# Designing a minibinder for a bacterial HEPN domain-containing protein

Target sequence: MSEEKRRREAKRWLRQADDDLEAAHALFVAGKYAQACFFAQQAAEKALKALWFAADLDPWGHSVYRLIVELPQPLRHELEPLQQAALALDKLYVPTRYPDALGELTPAEAYTRPEAERALAEAHAILDAVRSQLDR

Starting binder sequence: DEDEELVLDIFVDAETGTAKSVIVPAGEEDEDEDEEGVLVLRFRFNPTAVPIDPSIIEVLAERAKAKAARLRAQ

Predicted structure:
């Protein structure tokens, strides 16, 4: 795939990530914090896949953290500061293996406004970092 | 578990601006286009962890329509 075609594909994925993050903000305003968190994770996942396509690599999987740590150098080093944000985003949607411990809580009770705010900020940081790399 | 994940796809008709949503098991989603319109939003979820009810679909459909309108204005 030519460099120009790779850059166009990467920008298409990044635009989708931007739209997912906008959806997450709309869900946050609507008080749907669990869904806002998950859309923030989706946005970050798509943004990192954009970097993979720009590097002519085939991304796979849904872990934001793995999409960072499996990048080739120098991209892996450039995105190292975002590893904790990526890990935090991944942890927001892990299904519990102990339903009795969480069985009293609905998703609306289990996901709080501060958690959604952090997820949005973490996704924003990842999208900004990806955009910076793609603009170089 | 990965076997329990679903995908929510929202398609928007480029001419009418109407939205259609489809939920399918992960791995069975369609291409970026179908006979009803252009894929605008794709959201992977586990229904046990992240419930998607009609009010959520309505919020997402409005965002998809806004995105489609922006793309037409370009």
């Amino acid at each position: 795939m030519s460099e120009e075609k790779r850059r166009r594909e990467a920008k298409r994925w990044l635009r989708q990530a931007d739209d997912d993050l906008e959806a997450a903000h709309a869900l946050f305003v609507a008080g749907k914090y669990a869904q806002a968190c998950f859309f923030a994770q989706q946005a970050a996942e798509k943004a990192l896949k954009a970097l993979w396509f720009a590097a002519d690599l085939d991304p796979w999987g849904h872990s934001v953290y793995r999409l960072i740590v499996e990048l080739p150098q120098p991209l892996r080093h450039e995105l190292e500061p975002l590893q904790q944000a990526a890990l935090a985003l991944d942890k927001l949607y892990v299904p519990t293996r102990y339903p009795d411990a969480l069985g009293e809580l609905t998703p609306a009770e289990a996901y709080t406004r501060p958690e959604a705010e952090r997820a949005l900020a973490e996704a924003h940081a990842i999208l900004d970092a990806v955009r910076s790399q793609l603009d170089r | 578990d990965e076997d329990e994940e679903l995908v929510l796809d929202i398609f928007v008709d480029a001419e009418t601006g109407t939205a259609k949503s489809v939920i399918v098991p992960a791995g069975e989603e369609d291409e970026d286009e179908d006979e009803e319109g252009v894929l605008v939003l794709r959201f992977r979820f586990n229904p046990t962890a992240v419930p998607i009810d009609p009010s959520i679909i309505e919020v997402l459909a409005e965002r998809a329509k806004a995105k489609a309108a922006r793309l037409r204005a370009q």

All structures and binding outcomes described here are computed predictions, not measurements.

## Strand 3 and the loop leading to helix 1

With the first mutant, E5M/F43W, binding is expected to decrease relative to the starting design. That design remains the parent, the sequence on which each mutant is built until one improves on it. The binder's Glu5, in strand 1, grazes target His62, while Phe43, in strand 3, rests against target Phe39. The mutant cannot be placed reliably on the target. A bulkier tryptophan may fit poorly, but either swap could be responsible.

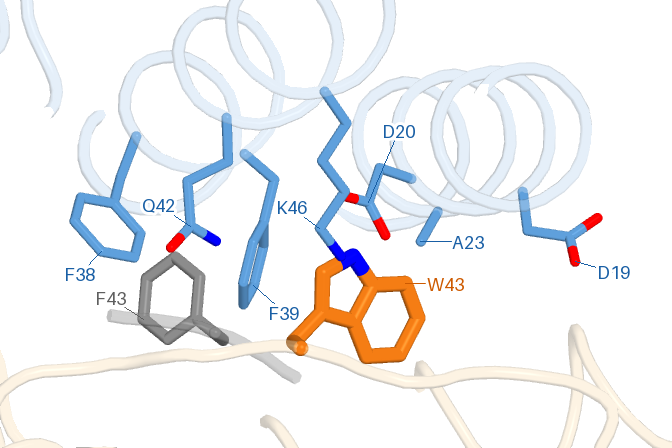
F43W near target Ala23, Phe38 and Phe39, with the old side chain gray, the new one orange and target residues blue. Only one of the repeated predictions is pictured each time, with dashes for its possible hydrogen bonds; the discussion ignores those that don't recur across predictions.

The A49L/I56V mutant is predicted to be a stronger binder than the parent, and both swaps are kept. In the binder's loop, Ala49 only brushes target Pro107, whereas leucine reaches target Tyr93 and Pro95. In helix 1, Val56 retains isoleucine's contacts with target Lys32 and Gln35 but gives up Leu27. Binder Ser55 also gains a hydrogen bond to that lysine. Leucine plausibly helps by burying more nonpolar surface, although its contribution is not isolated.

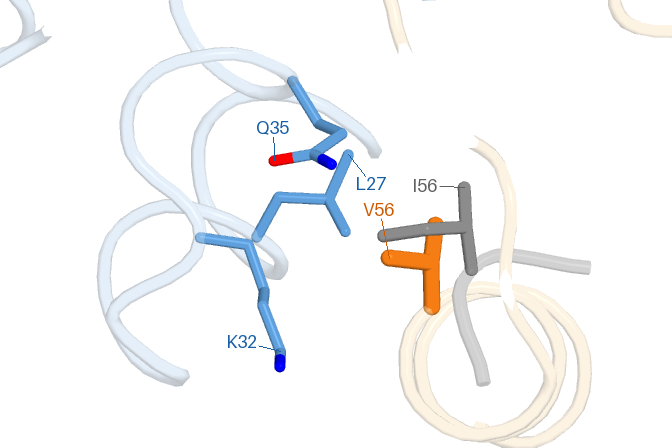
I56V beside target Leu27, Lys32 and Gln35.

## The strands and both ends of helix 1

For D9S, the prediction is that binding is up, and the swap joins the parent. Neither aspartate nor serine at this strand 1 position makes a lasting contact with the target, so contacts do not explain the gain. Removing a negative charge from a very acidic binder may help indirectly.

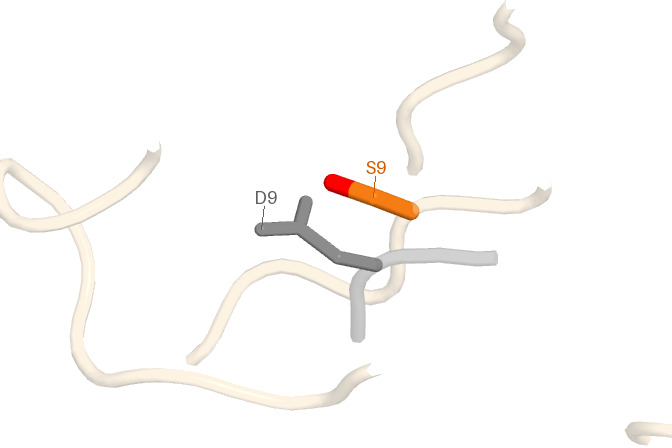
D9S, with no target residue near enough to be drawn.

After E5R/K67N, the binder is expected to hold the target far more loosely than the parent does. Lys67, in helix 1, forms salt bridges with target Asp19 and Glu22, while neutral asparagine offers only a hydrogen bond to Asp19. Binder position 5 trades a glancing contact with target His62 for one with Tyr93. The binder shifts, and its Phe43 and Ile52 lose some of their former contacts. Lost charge pairing is a plausible cause, but E5R may share the blame.

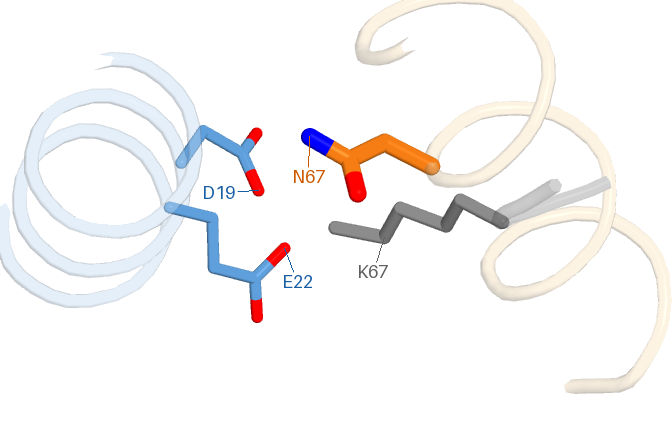
K67N beside target Asp19 and Glu22.

Once F45Y/S55R is introduced, predicted binding decreases relative to the parent. Phe45, in strand 3, lies against target Phe38, but tyrosine finds no stable partner, perhaps because its hydroxyl suits that nonpolar contact poorly. In helix 1, Arg55 leans on target Lys32 where serine made a hydrogen bond, bringing like charges together. Binder Asp53 gains a salt bridge to that lysine, while Leu49 loses target Tyr93. The cost cannot be divided between the swaps.

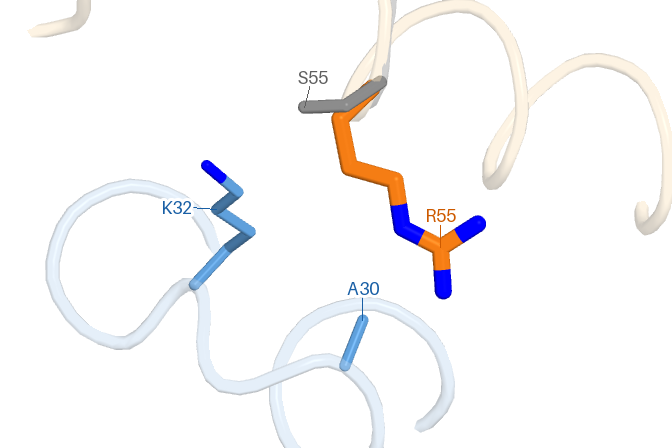
S55R beside target Ala30 and Lys32.

The L41K mutant is modelled as a much weaker binder than the parent. Leu41, in strand 3, hardly reaches target Asp19. Lysine might seem a natural partner for that acid, yet no dependable complex emerges. One possibility is that leucine supports the binder's own fold in a way a charged side chain cannot.

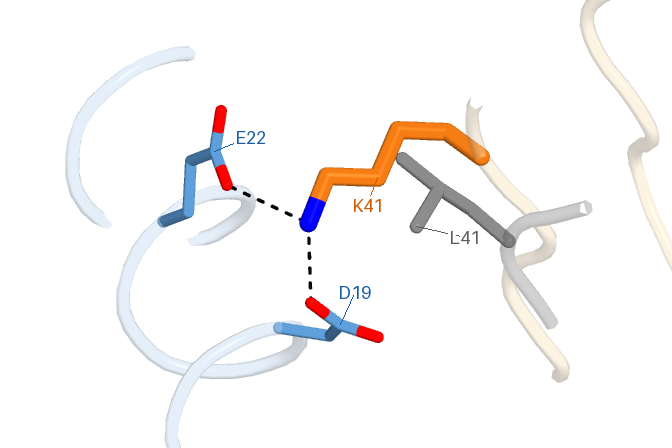
L41K near target Asp19 and Glu22.

## The loop and the charged stretch of helix 1

The computed call for P51F is that binding is up, so this swap is carried forward. Loop position 51 keeps its backbone hydrogen bond to target Gln35 and loses proline's contact with target Pro107. The phenyl ring gains no steady partner, which leaves the improvement unexplained by contacts. Releasing proline's constraint on the backbone may let the loop settle more comfortably.

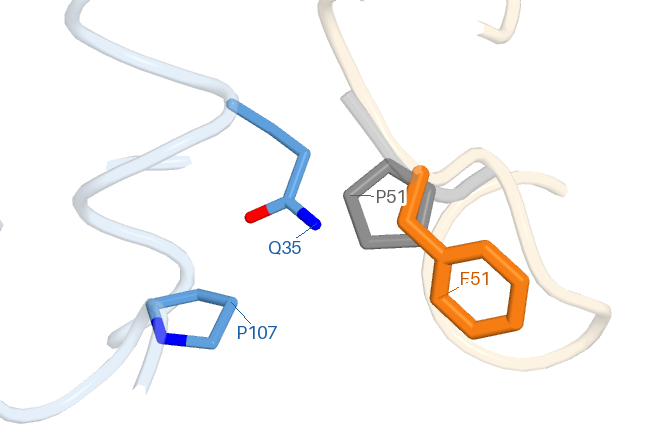
P51F with target Gln35 and Pro107.

After S21P/R63H, the binder is predicted to hold on about as tightly as the parent, which stays unchanged. Position 21, in strand 2, has no regular target contact in either form. In helix 1, histidine gives up Arg63's salt bridge to target Glu22, but still lies against Glu22 and Ala26 and adds Ala23. Contacts also rearrange around binder Phe43, Phe45 and Leu60. These gains and losses may simply cancel.

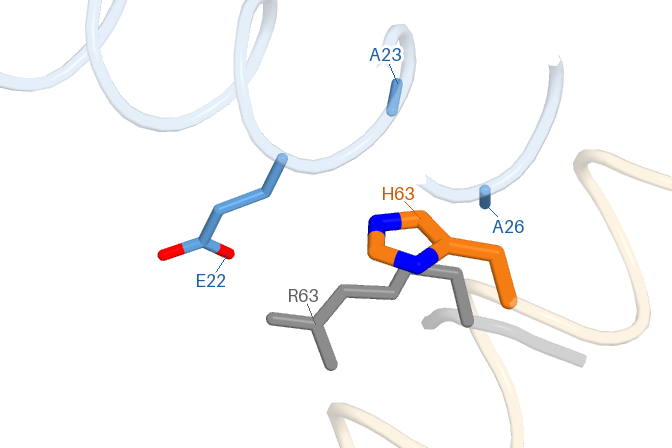
R63H beside target Glu22, Ala23 and Ala26.

With N46Q in place, binding is expected to fall sharply relative to the parent. This loop residue only skims the target, at Phe38 before the swap and Tyr93 after it. Elsewhere, binder Phe43, Ile52 and Val59 lose target Asp19, Phe39 and Ala30 respectively, although Leu60 picks up that phenylalanine. Asparagine often stabilizes turns, so one extra methylene may disturb the loop that positions these residues.

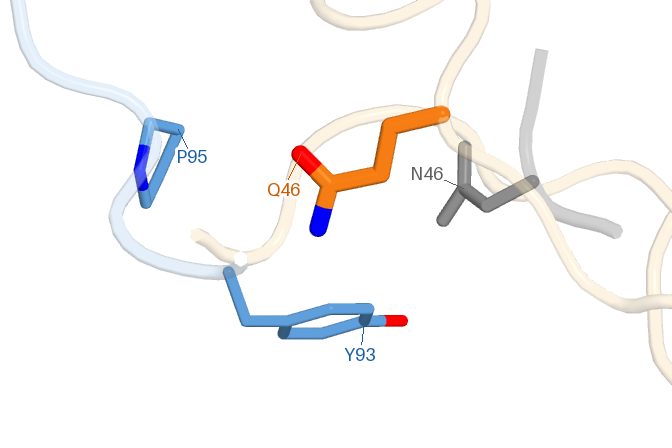
N46Q near target Tyr93 and Pro95.

The P47T mutant is computed to be a far weaker binder than the parent. Neither residue at this loop position engages the target steadily. The losses appear in helix 1, where Arg63 leaves target Ala26 and Lys67 loses its salt bridge to target Glu22. Proline's rigid ring probably helps shape the binder here, even though the proline at position 51 is dispensable.

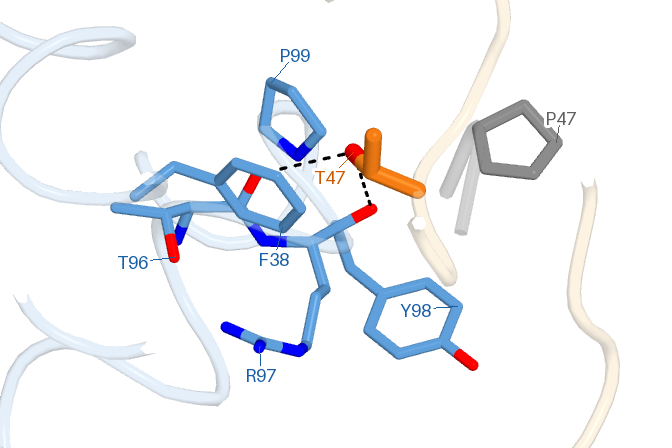
P47T near target Phe38, Thr96, Arg97 and Tyr98.

For N46G/K67R, modelled binding is down. Gly46 in the loop remains marginal, brushing target Arg97 as well as Phe38. Arg67 keeps lysine's salt bridge to target Asp19 but not the one to Glu22. The binder moves, pairing its Glu5 with target Arg97 while Leu49 and Val50 lose target Tyr93 and Gln35 respectively. A floppier loop would fit a structural role for Asn46, though the arginine may also contribute.

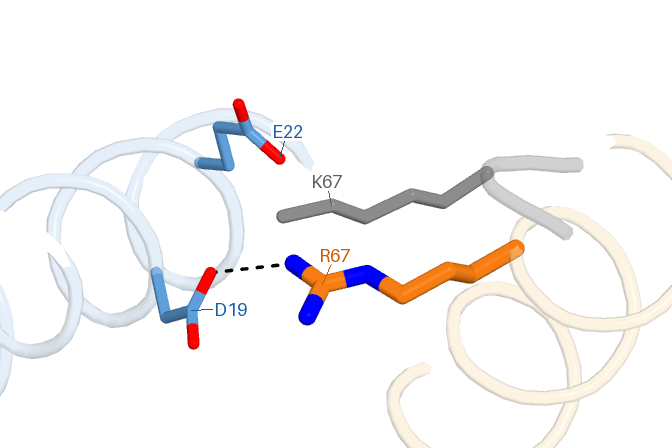
K67R beside target Asp19 and Glu22.

## The middle of the interface, from strand 3 to helix 1

After S55P, the binder's predicted grip is about the same as the parent's, and serine is retained. Proline cannot make Ser55's hydrogen bond to target Lys32 and only grazes that residue. The bond therefore seems to be worth little, or its loss may be offset by proline's good fit near the start of a helix.

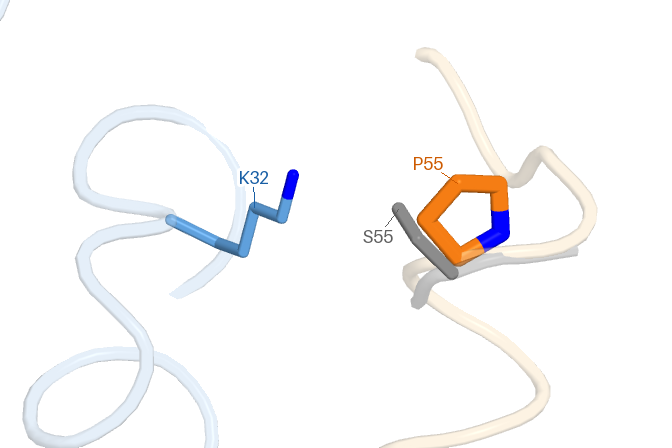
S55P beside target Lys32.

Once F43M/L49A is made, binding is expected to drop far below the parent's. In strand 3, Phe43 contacts target Asp19, Ala23 and Phe39, whereas methionine meets Phe38 and Phe39. In the loop, Leu49 covers target Phe38, Tyr93 and Pro95, while alanine scarcely reaches Thr96 and Pro107. Binder Lys67 also loses target Glu22. The result agrees with the earlier hint that leucine's bulk is useful, but again a second swap prevents a clean assignment.

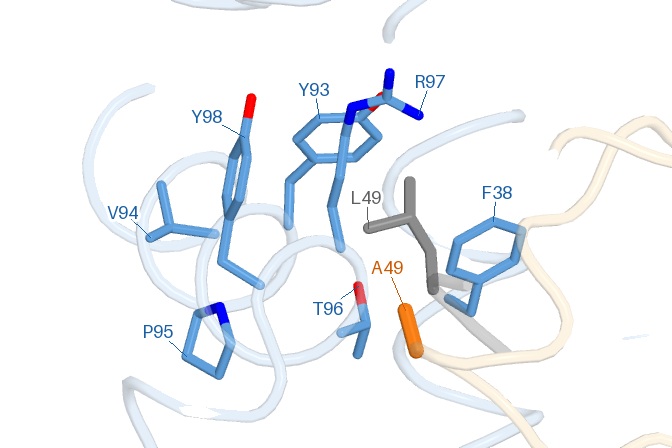
L49A near target Phe38, Tyr93, Pro95 and Thr96.

The L60E mutant is predicted to bind much more weakly than the parent. Leu60, in helix 1, sits against target Ala23 and Leu27, and with glutamate the binder finds no reliable position. These nonpolar target side chains cannot compensate a carboxylate for the water it would shed, which probably accounts for the large penalty.

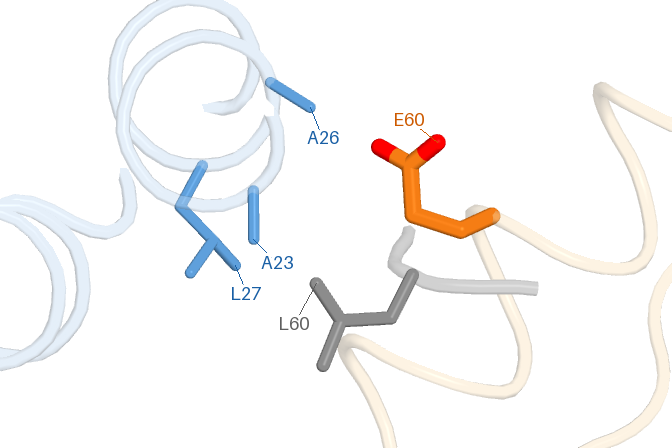
L60E laid onto the parent's pose, beside target Ala23, Ala26 and Leu27.

The prediction for F45A is that binding is sharply down. Alanine removes the strand 3 ring that meets target Phe38 and makes no steady contact of its own. The binder shifts, with Leu49 losing target Tyr93 and Val50 losing target Gln35 and Phe38. New polar contacts from binder Glu5 and Arg44 do not make up the difference. Phe45 thus appears to anchor the adjoining loop as well as supplying an aromatic contact.

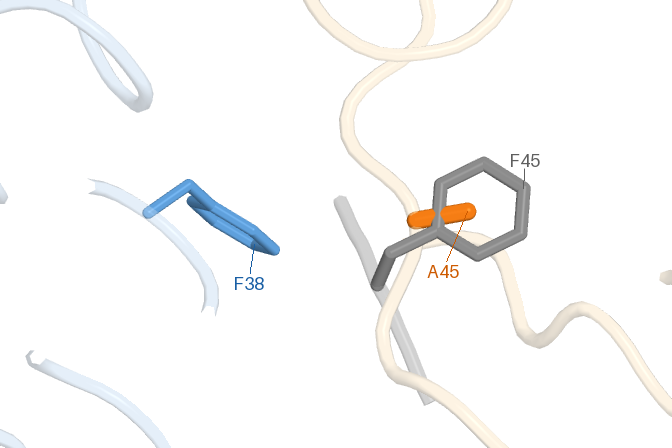
F45A beside target Phe38.

After I52S, the modelled binder holds the target far more loosely than the parent does. Ile52, in the loop, presses against target Phe39, while the small, polar serine merely brushes Gln35. The binder repositions, with its loop gaining target Thr96 and Pro107. Meanwhile its Phe45 and Leu49 lose target Phe38 and Tyr93, and Phe51 loses its backbone hydrogen bond. A substantial hydrophobic side chain here seems to keep the surrounding interface in register.

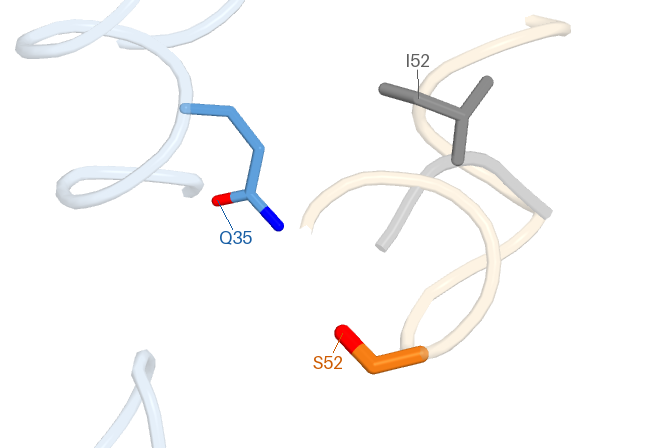
I52S near target Gln35, with the parent laid onto the new pose.

## Along the face of helix 1

With L41V/V56S, binding is expected to decrease greatly relative to the parent. Val41 in strand 3, like leucine, hardly meets target Asp19. In helix 1, serine replaces Val56's close fit against target Lys32 and Gln35 with faint contacts to those residues and Leu27. Binder Asp53 gains a salt bridge to target Lys32, while Lys67 loses one to target Glu22. Weaker packing at position 56 is a likely factor, but L41K shows that position 41 can be sensitive too.

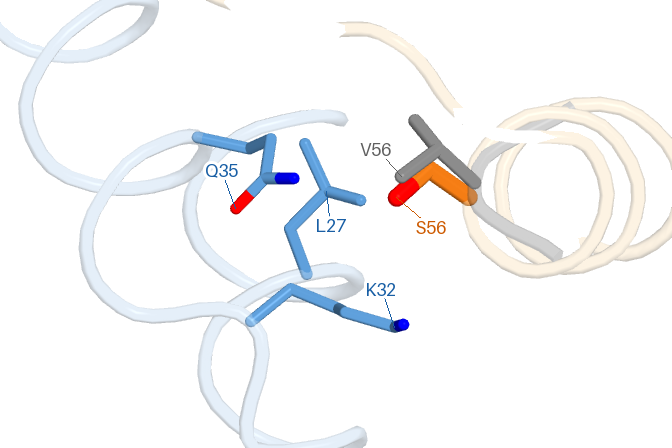
V56S beside target Leu27, Lys32 and Gln35.

The A14I/R63H mutant is predicted to be a stronger binder than the parent, and both swaps are adopted. Binder position 14 lies in a separate loop, without steady target contact before or after. His63 stays against target Glu22 and Ala26 but lacks arginine's salt bridge, and binder Phe43 and Lys67 both lose target Asp19. These contacts do not explain the gain. The level result for S21P/R63H might point to Ile14, but Pro21 could equally have masked a benefit from histidine.

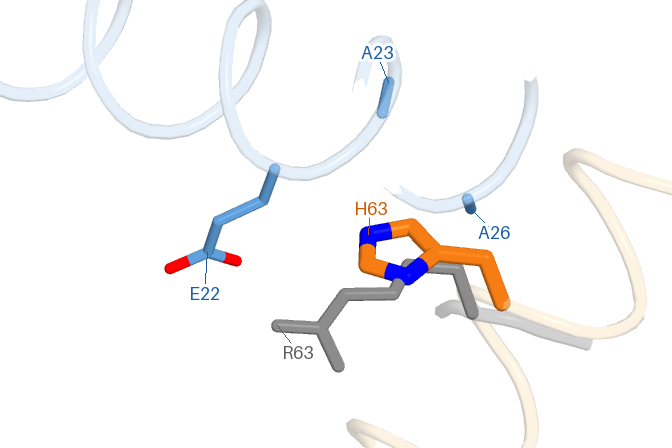
R63H with target Glu22, Ala23 and Ala26.

For V56D/H63W, the computed call is that binding is down. In helix 1, Asp56 turns valine's packing against target Lys32 into a salt bridge and keeps Gln35. Trp63 retains histidine's partners, adding a hydrogen bond to target Glu22 and contact with Ala23. Binder Lys67 even regains target Asp19. The contacts alone would suggest an improvement, so the cost may lie in stripping water from aspartate or accommodating the large indole ring.

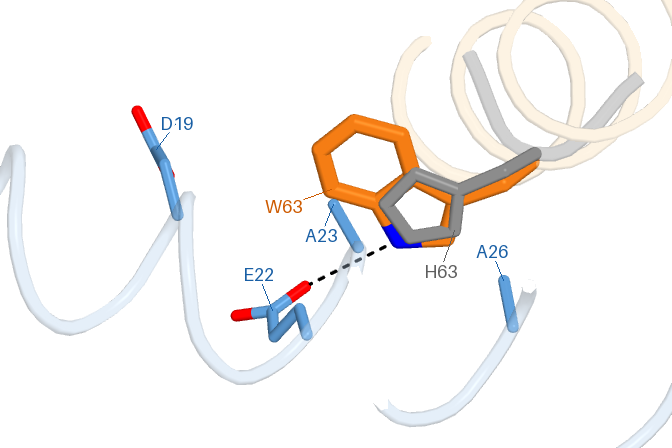
H63W near target Asp19, Glu22, Ala23 and Ala26.

## The interface as a whole

The best design carries D9S/A14I/A49L/P51F/I56V/R63H. It is predicted to bind far better than the starting design, through a confidently modelled interface.

Final binder sequence: DEDEELVLSIFVDIETGTAKSVIVPAGEEDEDEDEEGVLVLRFRFNPTLVFIDPSVIEVLAEHAKAKAARLRAQ

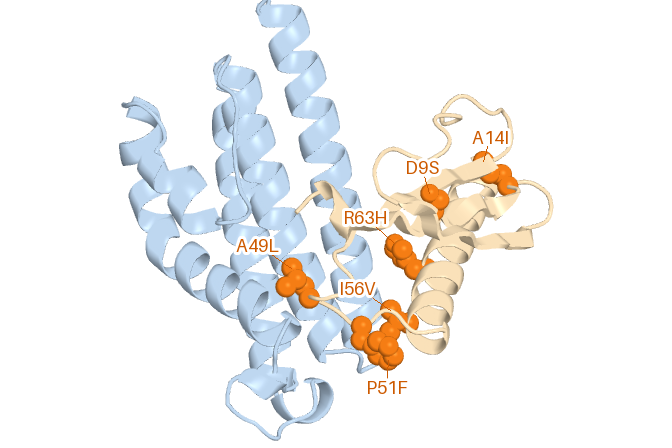
The final complex, with the target pale blue, the binder pale orange and side chains that differ from the start shown as orange spheres.

The predictions favor a binder that covers the target's nonpolar surface with hydrophobic side chains. Single swaps give the clearest support to an aromatic Phe45 against target Phe38, an aliphatic Ile52 against target Phe39, and Leu60 against target Ala23 and Leu27. Paired swaps suggest, less firmly, keeping Phe43 on target Ala23 and Phe39, Leu49 on target Tyr93, and Val56 on target Lys32 and Gln35.

Around this center, the favored design keeps a backbone hydrogen bond from position 51 to target Gln35 and a salt bridge from Lys67 to target Glu22. Binder positions 55 and 63 are more forgiving, accepting serine or proline and arginine or histidine respectively. The binder's Leu41, Asn46 and Pro47 are best left alone despite their scant contacts, probably because they shape the binding surface.

The predictions argue against shrinking the hydrophobic anchors, making them polar or charged, or counting on a new salt bridge to make up for lost packing.